The target is a bacterial restriction endonuclease subunit S.

Target sequence: WKMETLGELLSSDKYSIKRGPFGSALKKSFFVEKGIRIFEQYNPINNDPHWKRYFISHEKFQELEAFKATEGDLLISCSGTLGKIVELPKDTEMGIINQALLKIRLNNIKILNSYFIYYFNSPIMQEKILESTLGSAIKNIASVKILKQIEIPLPPLKEQERIVGILDESFAKIDESIKILEQNLL

Starting binder sequence: NRLREELREIQDYYREEFRIFVEALMSGYSSDEIAAKIAELLEEFEDAVEDFLDEYEEYLAEQ

Co-folded model of the target and the binder:
């Protein structure tokens, strides 16, 4: 299959790939009881896009509009547990990503979110998104510039749909069986 | 114990499925060819699950 870079597969929308704001932009002093929810690393780590606890005012949101995330966006953990990914479903409450997250919006004319997520979770992609700092054993998510250069095999959308369907069915069977076996050992 | 180790080996089929998927893509395999590879993996997985359940029954009989 032809290879395309992540940069070529992004939506043409403004801010289609964005790391969360630097830490001082989202201080606890800005949090309110009602307002615009904040997405945190809990969301991709636990595959729970609806989980929320902190909010900012609409006025503060206008200052941080570049960090907006809404349905169809992909959120990636960049702190603590690295490289976890979640898609924001259609009923997701809109919000702002914090500094621990990376947001990606794909061009769904070229690539399905589900196909990208399967490839993203592969060992090859998980290695490519990481970068060693100063020869240490500590790994970080690579810069946006480096991420955009990652090549992804891109079959036609019809093939992506079929591949996703095959994998959805297969992983569901494996999950069901393993859940039963784990319960037997409890 | 031995059963917990076997469960971990069965759980490794997640990683194996991702590996087969990516290798097939990089080799230019069609969705039909990928489906055939995944079907072979699932057959091996189902055999491993069956073997686990047989050993679990023997373990219970020894308690």
């Amino acid at each position: 299959w032809k290879m395309e870079t992540l940069g070529e597969l992004l939506s043409s929308d403004k801010y289609s790939i964005k790391r969360g704001p630097f830490g001082s932009a989202l201080k606890k002093s800005f949090f309110v009881e009602k307002g615009i929810r904040i997405f945190e690393q809990y969301n991709p780590i636990n595959n729970d896009p609806h989980w929320k606890r902190y909010f900012i005012s609409h006025e503060k949101f206008q200052e941080l509009e570049a960090f907006k995330a809404t349905e169809g966006d992909l959120l990636i953990s960049c702190s603590g547990t690295l490289g976890k990914i979640v898609e924001l479903p259609k009923d997701t409450e809109m919000g702002i990503i914090n500094q621990a997250l990376l947001k990606i919006r794909l061009n769904n004319i070229k690539i399905l979110n589900s196909y990208f997520i399967y490839y993203f979770n592969s060992p090859i992609m998980q290695e490519k998104i990481l970068e060693s700092t100063l020869g240490s054993a500590i790994k970080n998510i690579a810069s946006v510039k480096i991420l955009k250069q990652i090549e992804i095999p891109l079959p036609p959308l019809k093939e992506q749909e079929r591949i996703v369907g095959i994998l959805d069915e297969s992983f569901a069977k494996i999950d069901e069986s393993i859940k039963i076996l784990e319960q037997n050992l409890l | 114990n031995r059963l917990r180790e076997e469960l971990r080996e069965i759980q490794d089929y997640y990683r194996e499925e991702f590996r087969i998927f990516v290798e097939a893509l990089m080799s230019g395999y069609s969705s039909d060819e990928i489906a055939a590879k995944i079907a072979e993996l699932l057959e091996e997985f189902e055999d491993a699950v069956e073997d686990f359940l047989d050993e679990y029954e023997e373990y219970l009989a020894e308690q």

All structures and binding changes described here are computational predictions, not experimental observations.

Step 1 makes two mutations in the binder, S30M and Y56R, and predicted affinity decreases sharply. S30 lies in the loop between the binder's two helices and only grazes target W1 and E159. Y56, in helix 2, rests against target N184 and hydrogen-bonds to its backbone. A flexible, charged arginine may replace that ring poorly, but the variant has no reliable placement on the target to confirm this. The starting design remains the baseline.

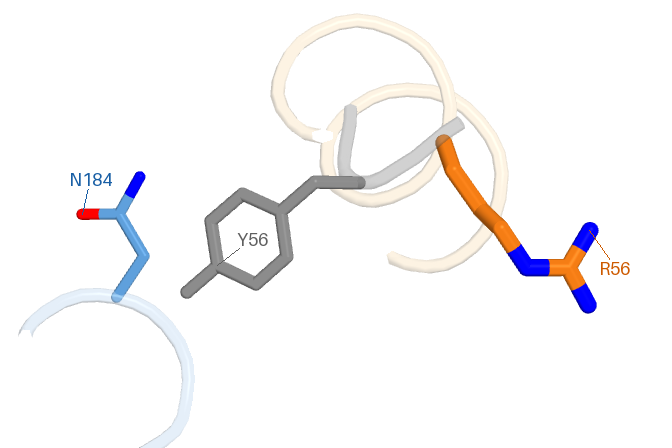
Y56R near target N184, overlaid on the earlier design's pose, with the old side chain gray, the new one orange and the target residue blue. Only one of the repeated predictions is pictured each time, with dashes for its possible hydrogen bonds; the text goes by what most predictions agree on, which may be fewer bonds.

Step 2 combines F18V, I38F, F45M and Y56F, and comes out far behind in the prediction. In the baseline, F18 of helix 1 sits among target Y118, N121, S122 and F171. On helix 2, I38 meets target I166, and F45 covers target I174, S177 and I178. All three side chains change shape, while position 56 loses its hydrogen-bonding hydroxyl. No dependable complex emerges to show which change matters.

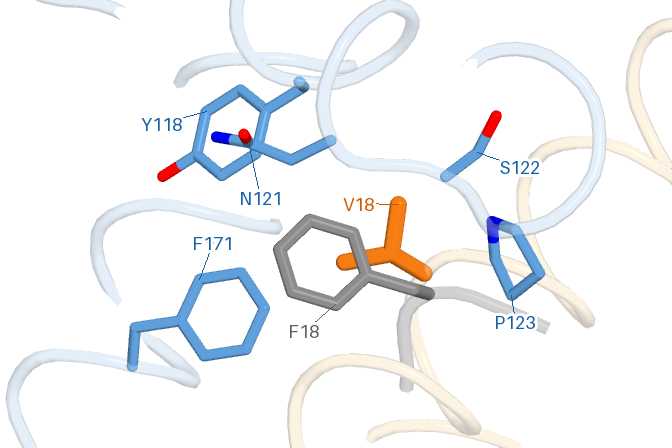
F18V with target Y118, N121, S122, P123 and F171.

With Q11F, I34L, I38V and F45L in step 3, predicted affinity decreases greatly. Phenylalanine cannot reproduce the hydrogen bond from Q11 to target E182. The other mutations stay hydrophobic but reshape or shrink the surface facing target I163, I166 and I174. The binder's position becomes uncertain, perhaps through the combined loss of polar pairing and close fit.

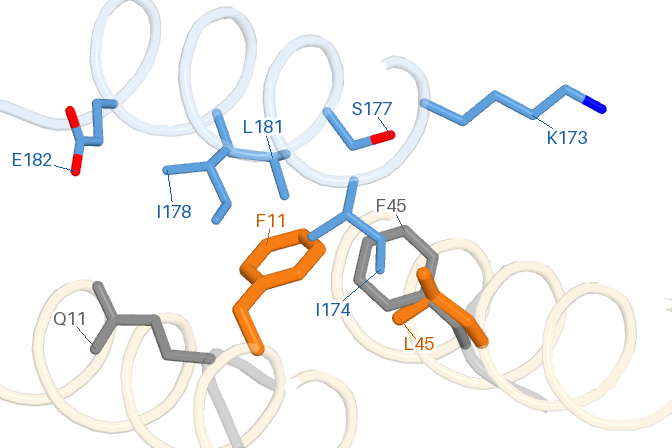
Q11F and F45L with target I174, S177, I178 and E182.

Step 4 introduces F21V, G28F, S31E and F52W, which leave the design far behind in the prediction. Baseline F21 fills a hydrophobic patch formed by target Y115, Y118, Y119, I163 and L167, probably too broad for valine. S31 hydrogen-bonds to target E159, which could repel a glutamate. The remaining mutations add bulk near target W1, L181 and L185. These are only possible causes, since the variant cannot be placed with confidence.

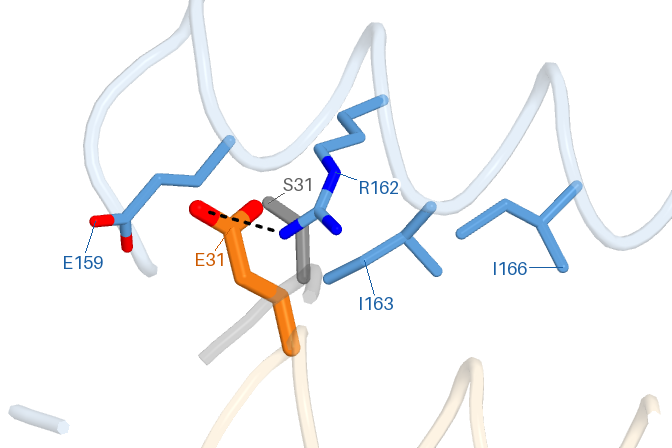
S31E with target E159, R162, I163 and I166.

In step 5, the mutations are E17Q, V49L, L53V and Y56H, and predicted affinity decreases. The binder shifts, with L49 and V53 still touching target L181. Q17 lacks the old hydrogen bond to target S170 and the packing against target L167 and F171, and H56 lets go of target N184. Target E182 gains a salt bridge with binder R8 but loses its hydrogen bond with binder Q11. The gains apparently do not cover the losses.

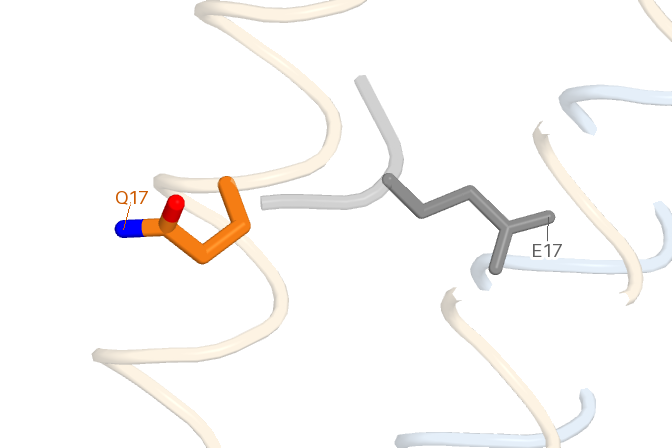
E17Q, with the old binder superimposed on the new pose and no target residue near enough to draw.

Step 6 pairs R4Y with F45Y, and the decrease in predicted affinity is large. R4, near the start of helix 1, normally donates a hydrogen bond to the backbone of target L185. Tyrosine may not preserve it, and the hydroxyl added at position 45 could be costly to bury beside target I174 and I178. The modelled complex is too uncertain to distinguish these explanations.

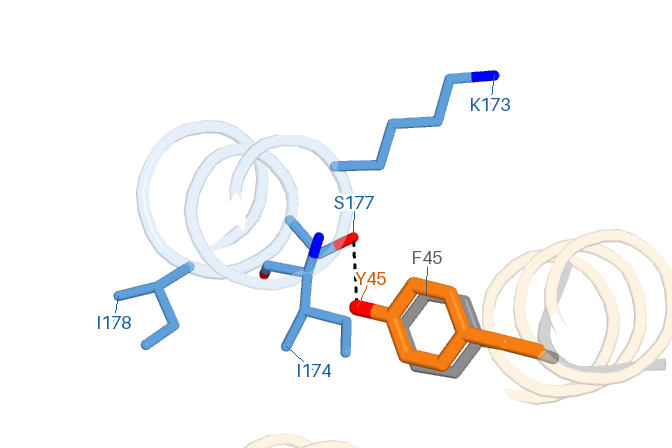
F45Y with target K173, I174, S177 and I178.

Y29W and F52Y, tested in step 7, come out far behind in the prediction. Loop residue Y29 hydrogen-bonds to target W1 through its own backbone, and F52 lies against target L181 and L185. Both replacements remain aromatic, yet no convincing binding arrangement survives. The leucines may suit a plain phenyl ring best, although the contacts do not readily explain so large a loss.

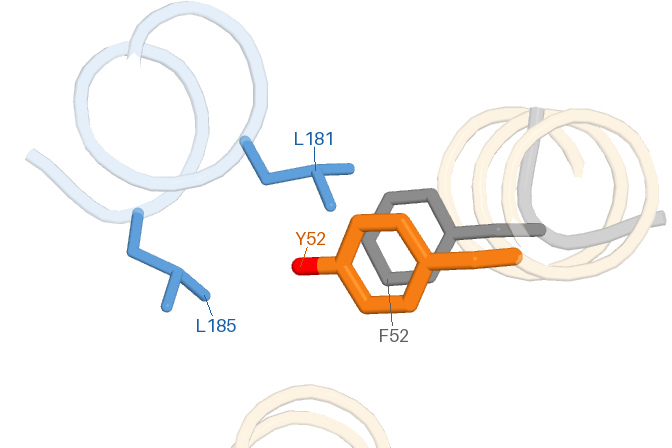
F52Y with target L181 and L185.

Step 8 applies R15N, L42E, F45T and L53A, and predicted affinity decreases steeply. In the baseline, L42, F45 and L53 form a nonpolar stripe along helix 2, facing target I174, I178 and L181. The mutations put a charge into this stripe and remove much of its bulk, while also shortening the side chain that meets target P123. Lost hydrophobic packing is a plausible cause, though the new structure is unreliable.

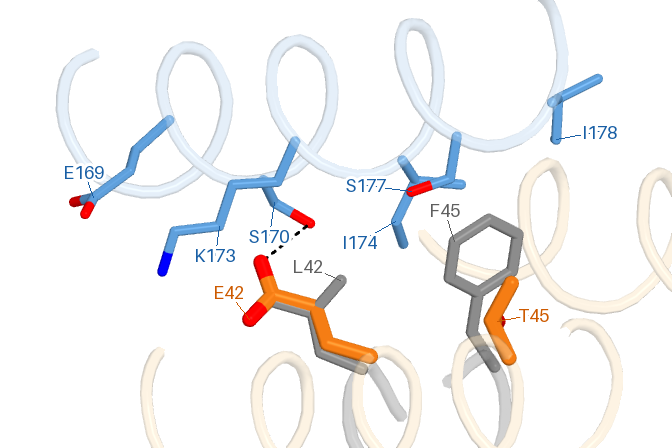
L42E and F45T with target S170, K173, I174, S177 and I178.

For step 9, F21R and S31N put the variant far behind in the prediction. Arginine brings a charge to the aromatic and aliphatic target patch occupied by binder F21. Asparagine is polar like serine, but its extra length may disturb the hydrogen bonding to target E159. The binder has no well-defined position, and the starting design is still the baseline.

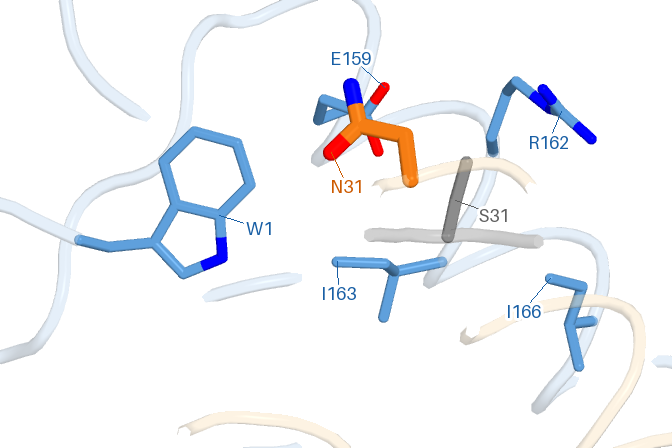
S31N overlaid on the earlier design's pose, with target W1, E159, R162, I163 and I166.

Step 10 brings together F18L, M26H, Y29M and I38P, and predicted affinity increases. The binder settles differently on the target. L18 gives up target Y118, N121 and S122, keeps target F171, and adds target S170 and I174. P38 retains the contact with target I166, even though proline often distorts a helix. The loop loosens its hold: H26 only brushes target W1, whereas M26 lay against target M3 and P153, and M29 makes no lasting contact.

Elsewhere, binder Q11 switches its hydrogen bond from target E182 to D175. Binder L7 and R15 gain packing against target I178 and F171, respectively, while binder L3 and I10 lose contacts. The benefit may come from this reseating of helix 1, but no single mutation can be credited. All four enter the new baseline.

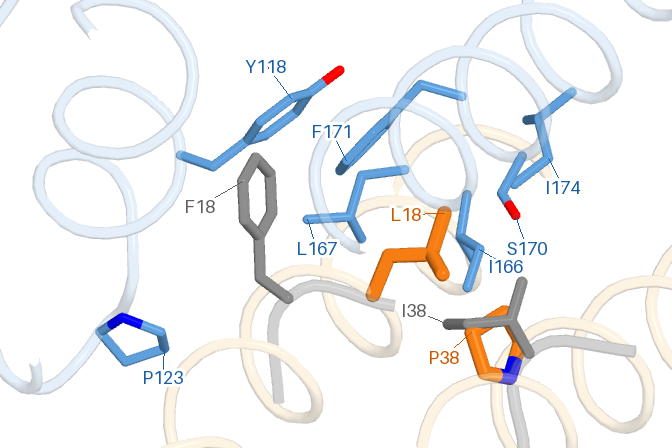
F18L and I38P with target Y118, I166, S170, F171 and I174.

Step 11 adds L18M, F21I, D32E and Y56M to that baseline, and predicted affinity decreases sharply. D32 has no stable contact to lose, but L18 and F21 cover the target helix from L167 to I174, and their replacements may fit it less well. Methionine also lacks the hydroxyl that links Y56 to the backbone of target N184. The variant's own contacts cannot be established.

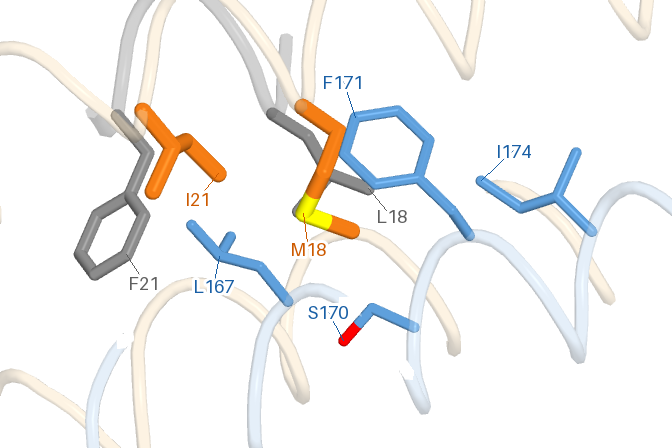
L18M and F21I with target L167, S170, F171 and I174.

The step 12 variant, carrying L18F, A35G, P38N and F52M, comes out far behind in the prediction. F18 touches the same target residues as L18, and N38 keeps target I166 while adding a hydrogen bond to target S170. However, M52 loses the packing against target L185, and binder L7, R19 and I34 lose contacts as L3 and L25 gain others. Glycine may also destabilize helix 2. An extra hydrogen bond does not guarantee a better design.

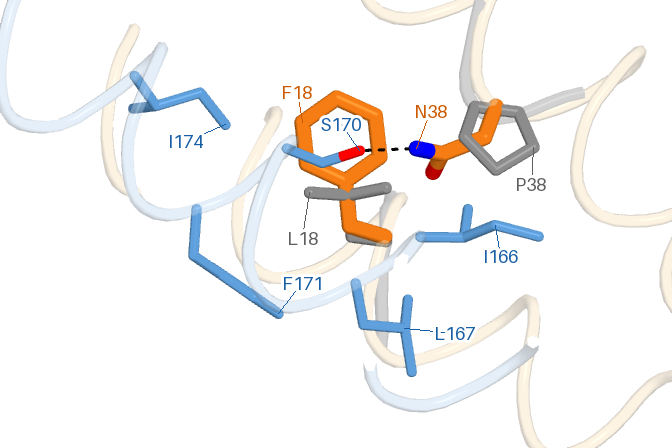
L18F and P38N with target I166, L167, S170, F171 and I174.

Step 13 alters helix 2 with P38R, L42K, F45I and L53F, giving a large decrease in predicted affinity. Baseline L42 nestles against target S170, K173 and I174, so lysine would bring a like charge near target K173. Arginine would face nonpolar target I166, and the other mutations reshape the packing at target I178 and L181. Without a trustworthy complex, these remain inferences.

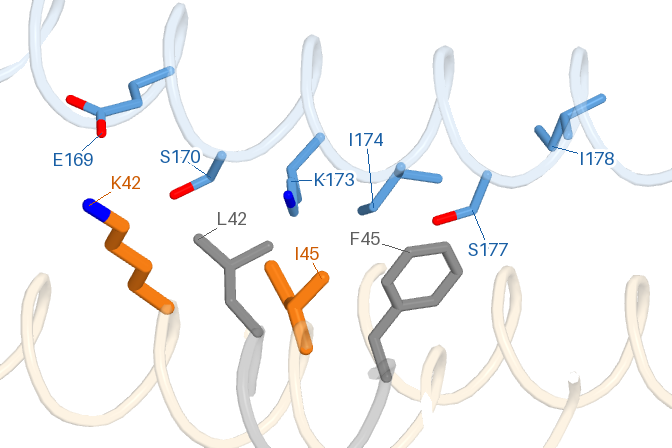
F45I and L42K with target S170, K173, I174, S177 and I178.

With Y14L, L18H, L53F and L60E, step 14 lands far behind in the prediction. In the baseline, Y14 makes only glancing contact with target I174, and L60 has no consistent partner. The likelier causes are therefore a polar histidine against target F171 and I174, or a bulkier ring against target L181, though the binder's placement is unresolved.

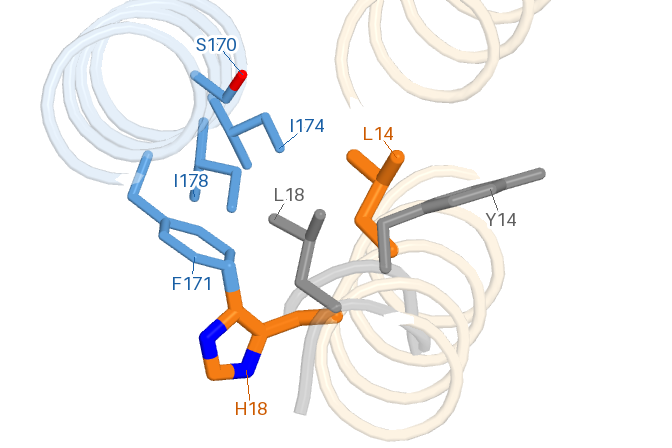
L18H and Y14L with target S170, F171, I174 and I178.

Step 15 tests E23Y, S31E, L42V and F45H, and predicted affinity decreases greatly. E23, at the end of helix 1, leans on target I124, where tyrosine may be too bulky. Glutamate replaces the small serine beside target R162, while valine and histidine offer less hydrophobic cover for target I174. No credible structure is available to separate these effects.

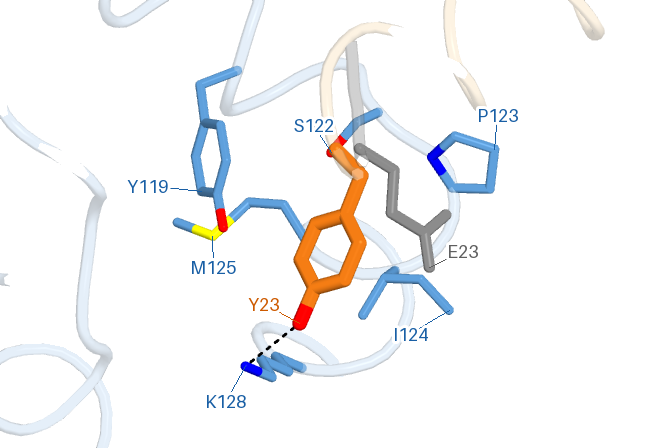
E23Y with target Y119, S122, P123, I124, M125 and K128.

In step 16, R4P, R19K, I34E and Y56H come out far behind in the prediction. I34 lay against target W1 and I163; E34 instead forms a salt bridge with target R162 but sits close to the negative charge of target E159. P4 still touches target L185 but loses the hydrogen bond to the backbone of target E182. K19 only skims target P123, and H56 disengages. The salt bridge seems insufficient to repay these losses.

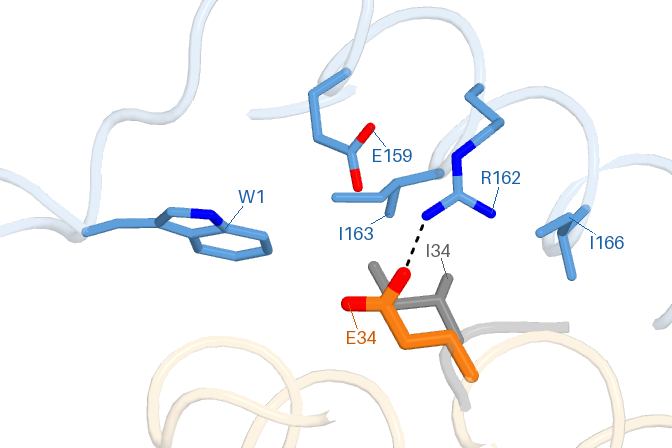
I34E with target W1, E159, R162, I163 and I166.

Step 17 makes R4M, L7H, L25T and L53M, and predicted affinity decreases steeply. Baseline L7 is surrounded by target I178, L181, E182 and L185, and L25 meets target W1 and I163. More polar replacements probably suit these largely hydrophobic sites poorly. Methionines also remove the hydrogen-bonding group of R4 and change the side chain facing target L181. The variant cannot be positioned reliably, so the step 10 design remains the baseline.

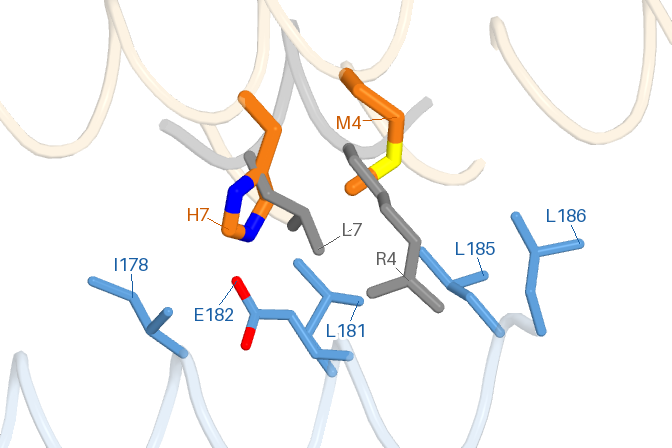
L7H and R4M with target I178, L181, E182, L185 and L186.

Step 18 pairs E23S with E46D and comes out far ahead in the prediction. S23 preserves the contact with target I124 and adds a hydrogen bond to its backbone. On helix 2, D46 forms a salt bridge with target K173, where E46 had no regular partner. Binder Q11 and Y14 also close against target I174, although binder L25 loses target I163. The shorter side chains seem to position their polar groups better, but their contributions cannot be separated. Both are kept.

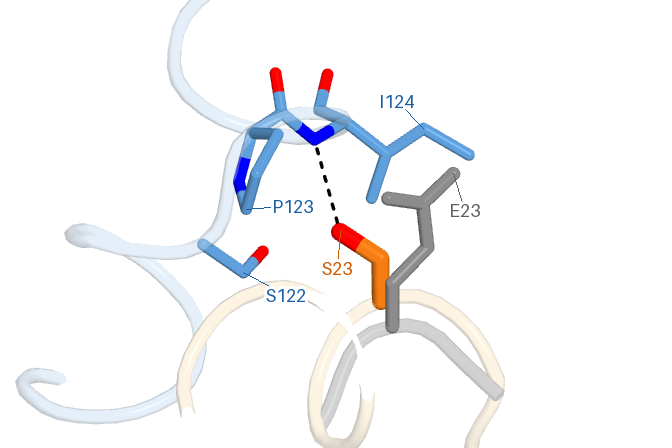
E23S with target S122, P123 and I124.

The step 18 design is the best overall, with predicted affinity far above that of the start. It carries F18L, E23S, M26H, Y29M, I38P and E46D.

Final binder sequence: NRLREELREIQDYYREELRIFVSALHSGMSSDEIAAKPAELLEEFDDAVEDFLDEYEEYLAEQ

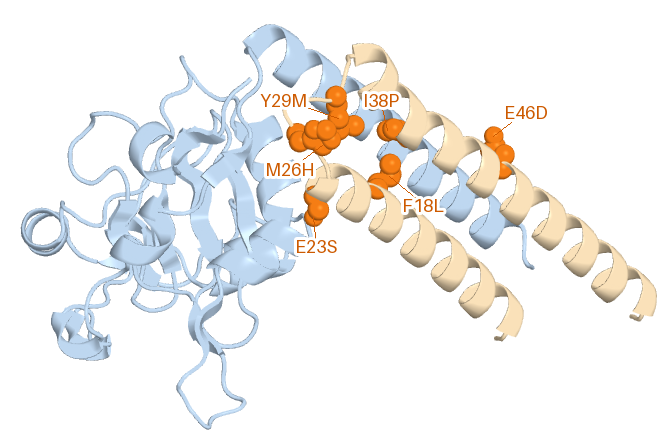
The final complex, with the target pale blue, the binder pale orange and side chains that differ from the start as orange spheres.

The predictions favor a binder that lays hydrophobic side chains along the target's largely helical stretch from I163 to L185. Binder L7, L18, F21 and V22 supply these from helix 1, and I34, P38, L42, F45, V49, F52 and L53 from helix 2. The best design uses aliphatic side chains at 7, 18, 34 and 42, and phenyl rings at 21, 45 and 52.

Around this core, the predictions favor polar groups with specific partners. Binder R4, S23 and Y56 hydrogen-bond to the target backbone, Q11 and R15 engage target D175, S31 pairs with target E159, and D46 complements target K173.

They disfavor designs with charges at binder positions 21, 34 or 42, histidine at 7 or 18, larger residues at 31, or replacements for F45, F52 and Y56. Because the mutations were tested in groups, these preferences apply most securely to the combinations tried. Taken together, they favor preserving the hydrophobic face and adding short, well-matched polar side chains at its edges.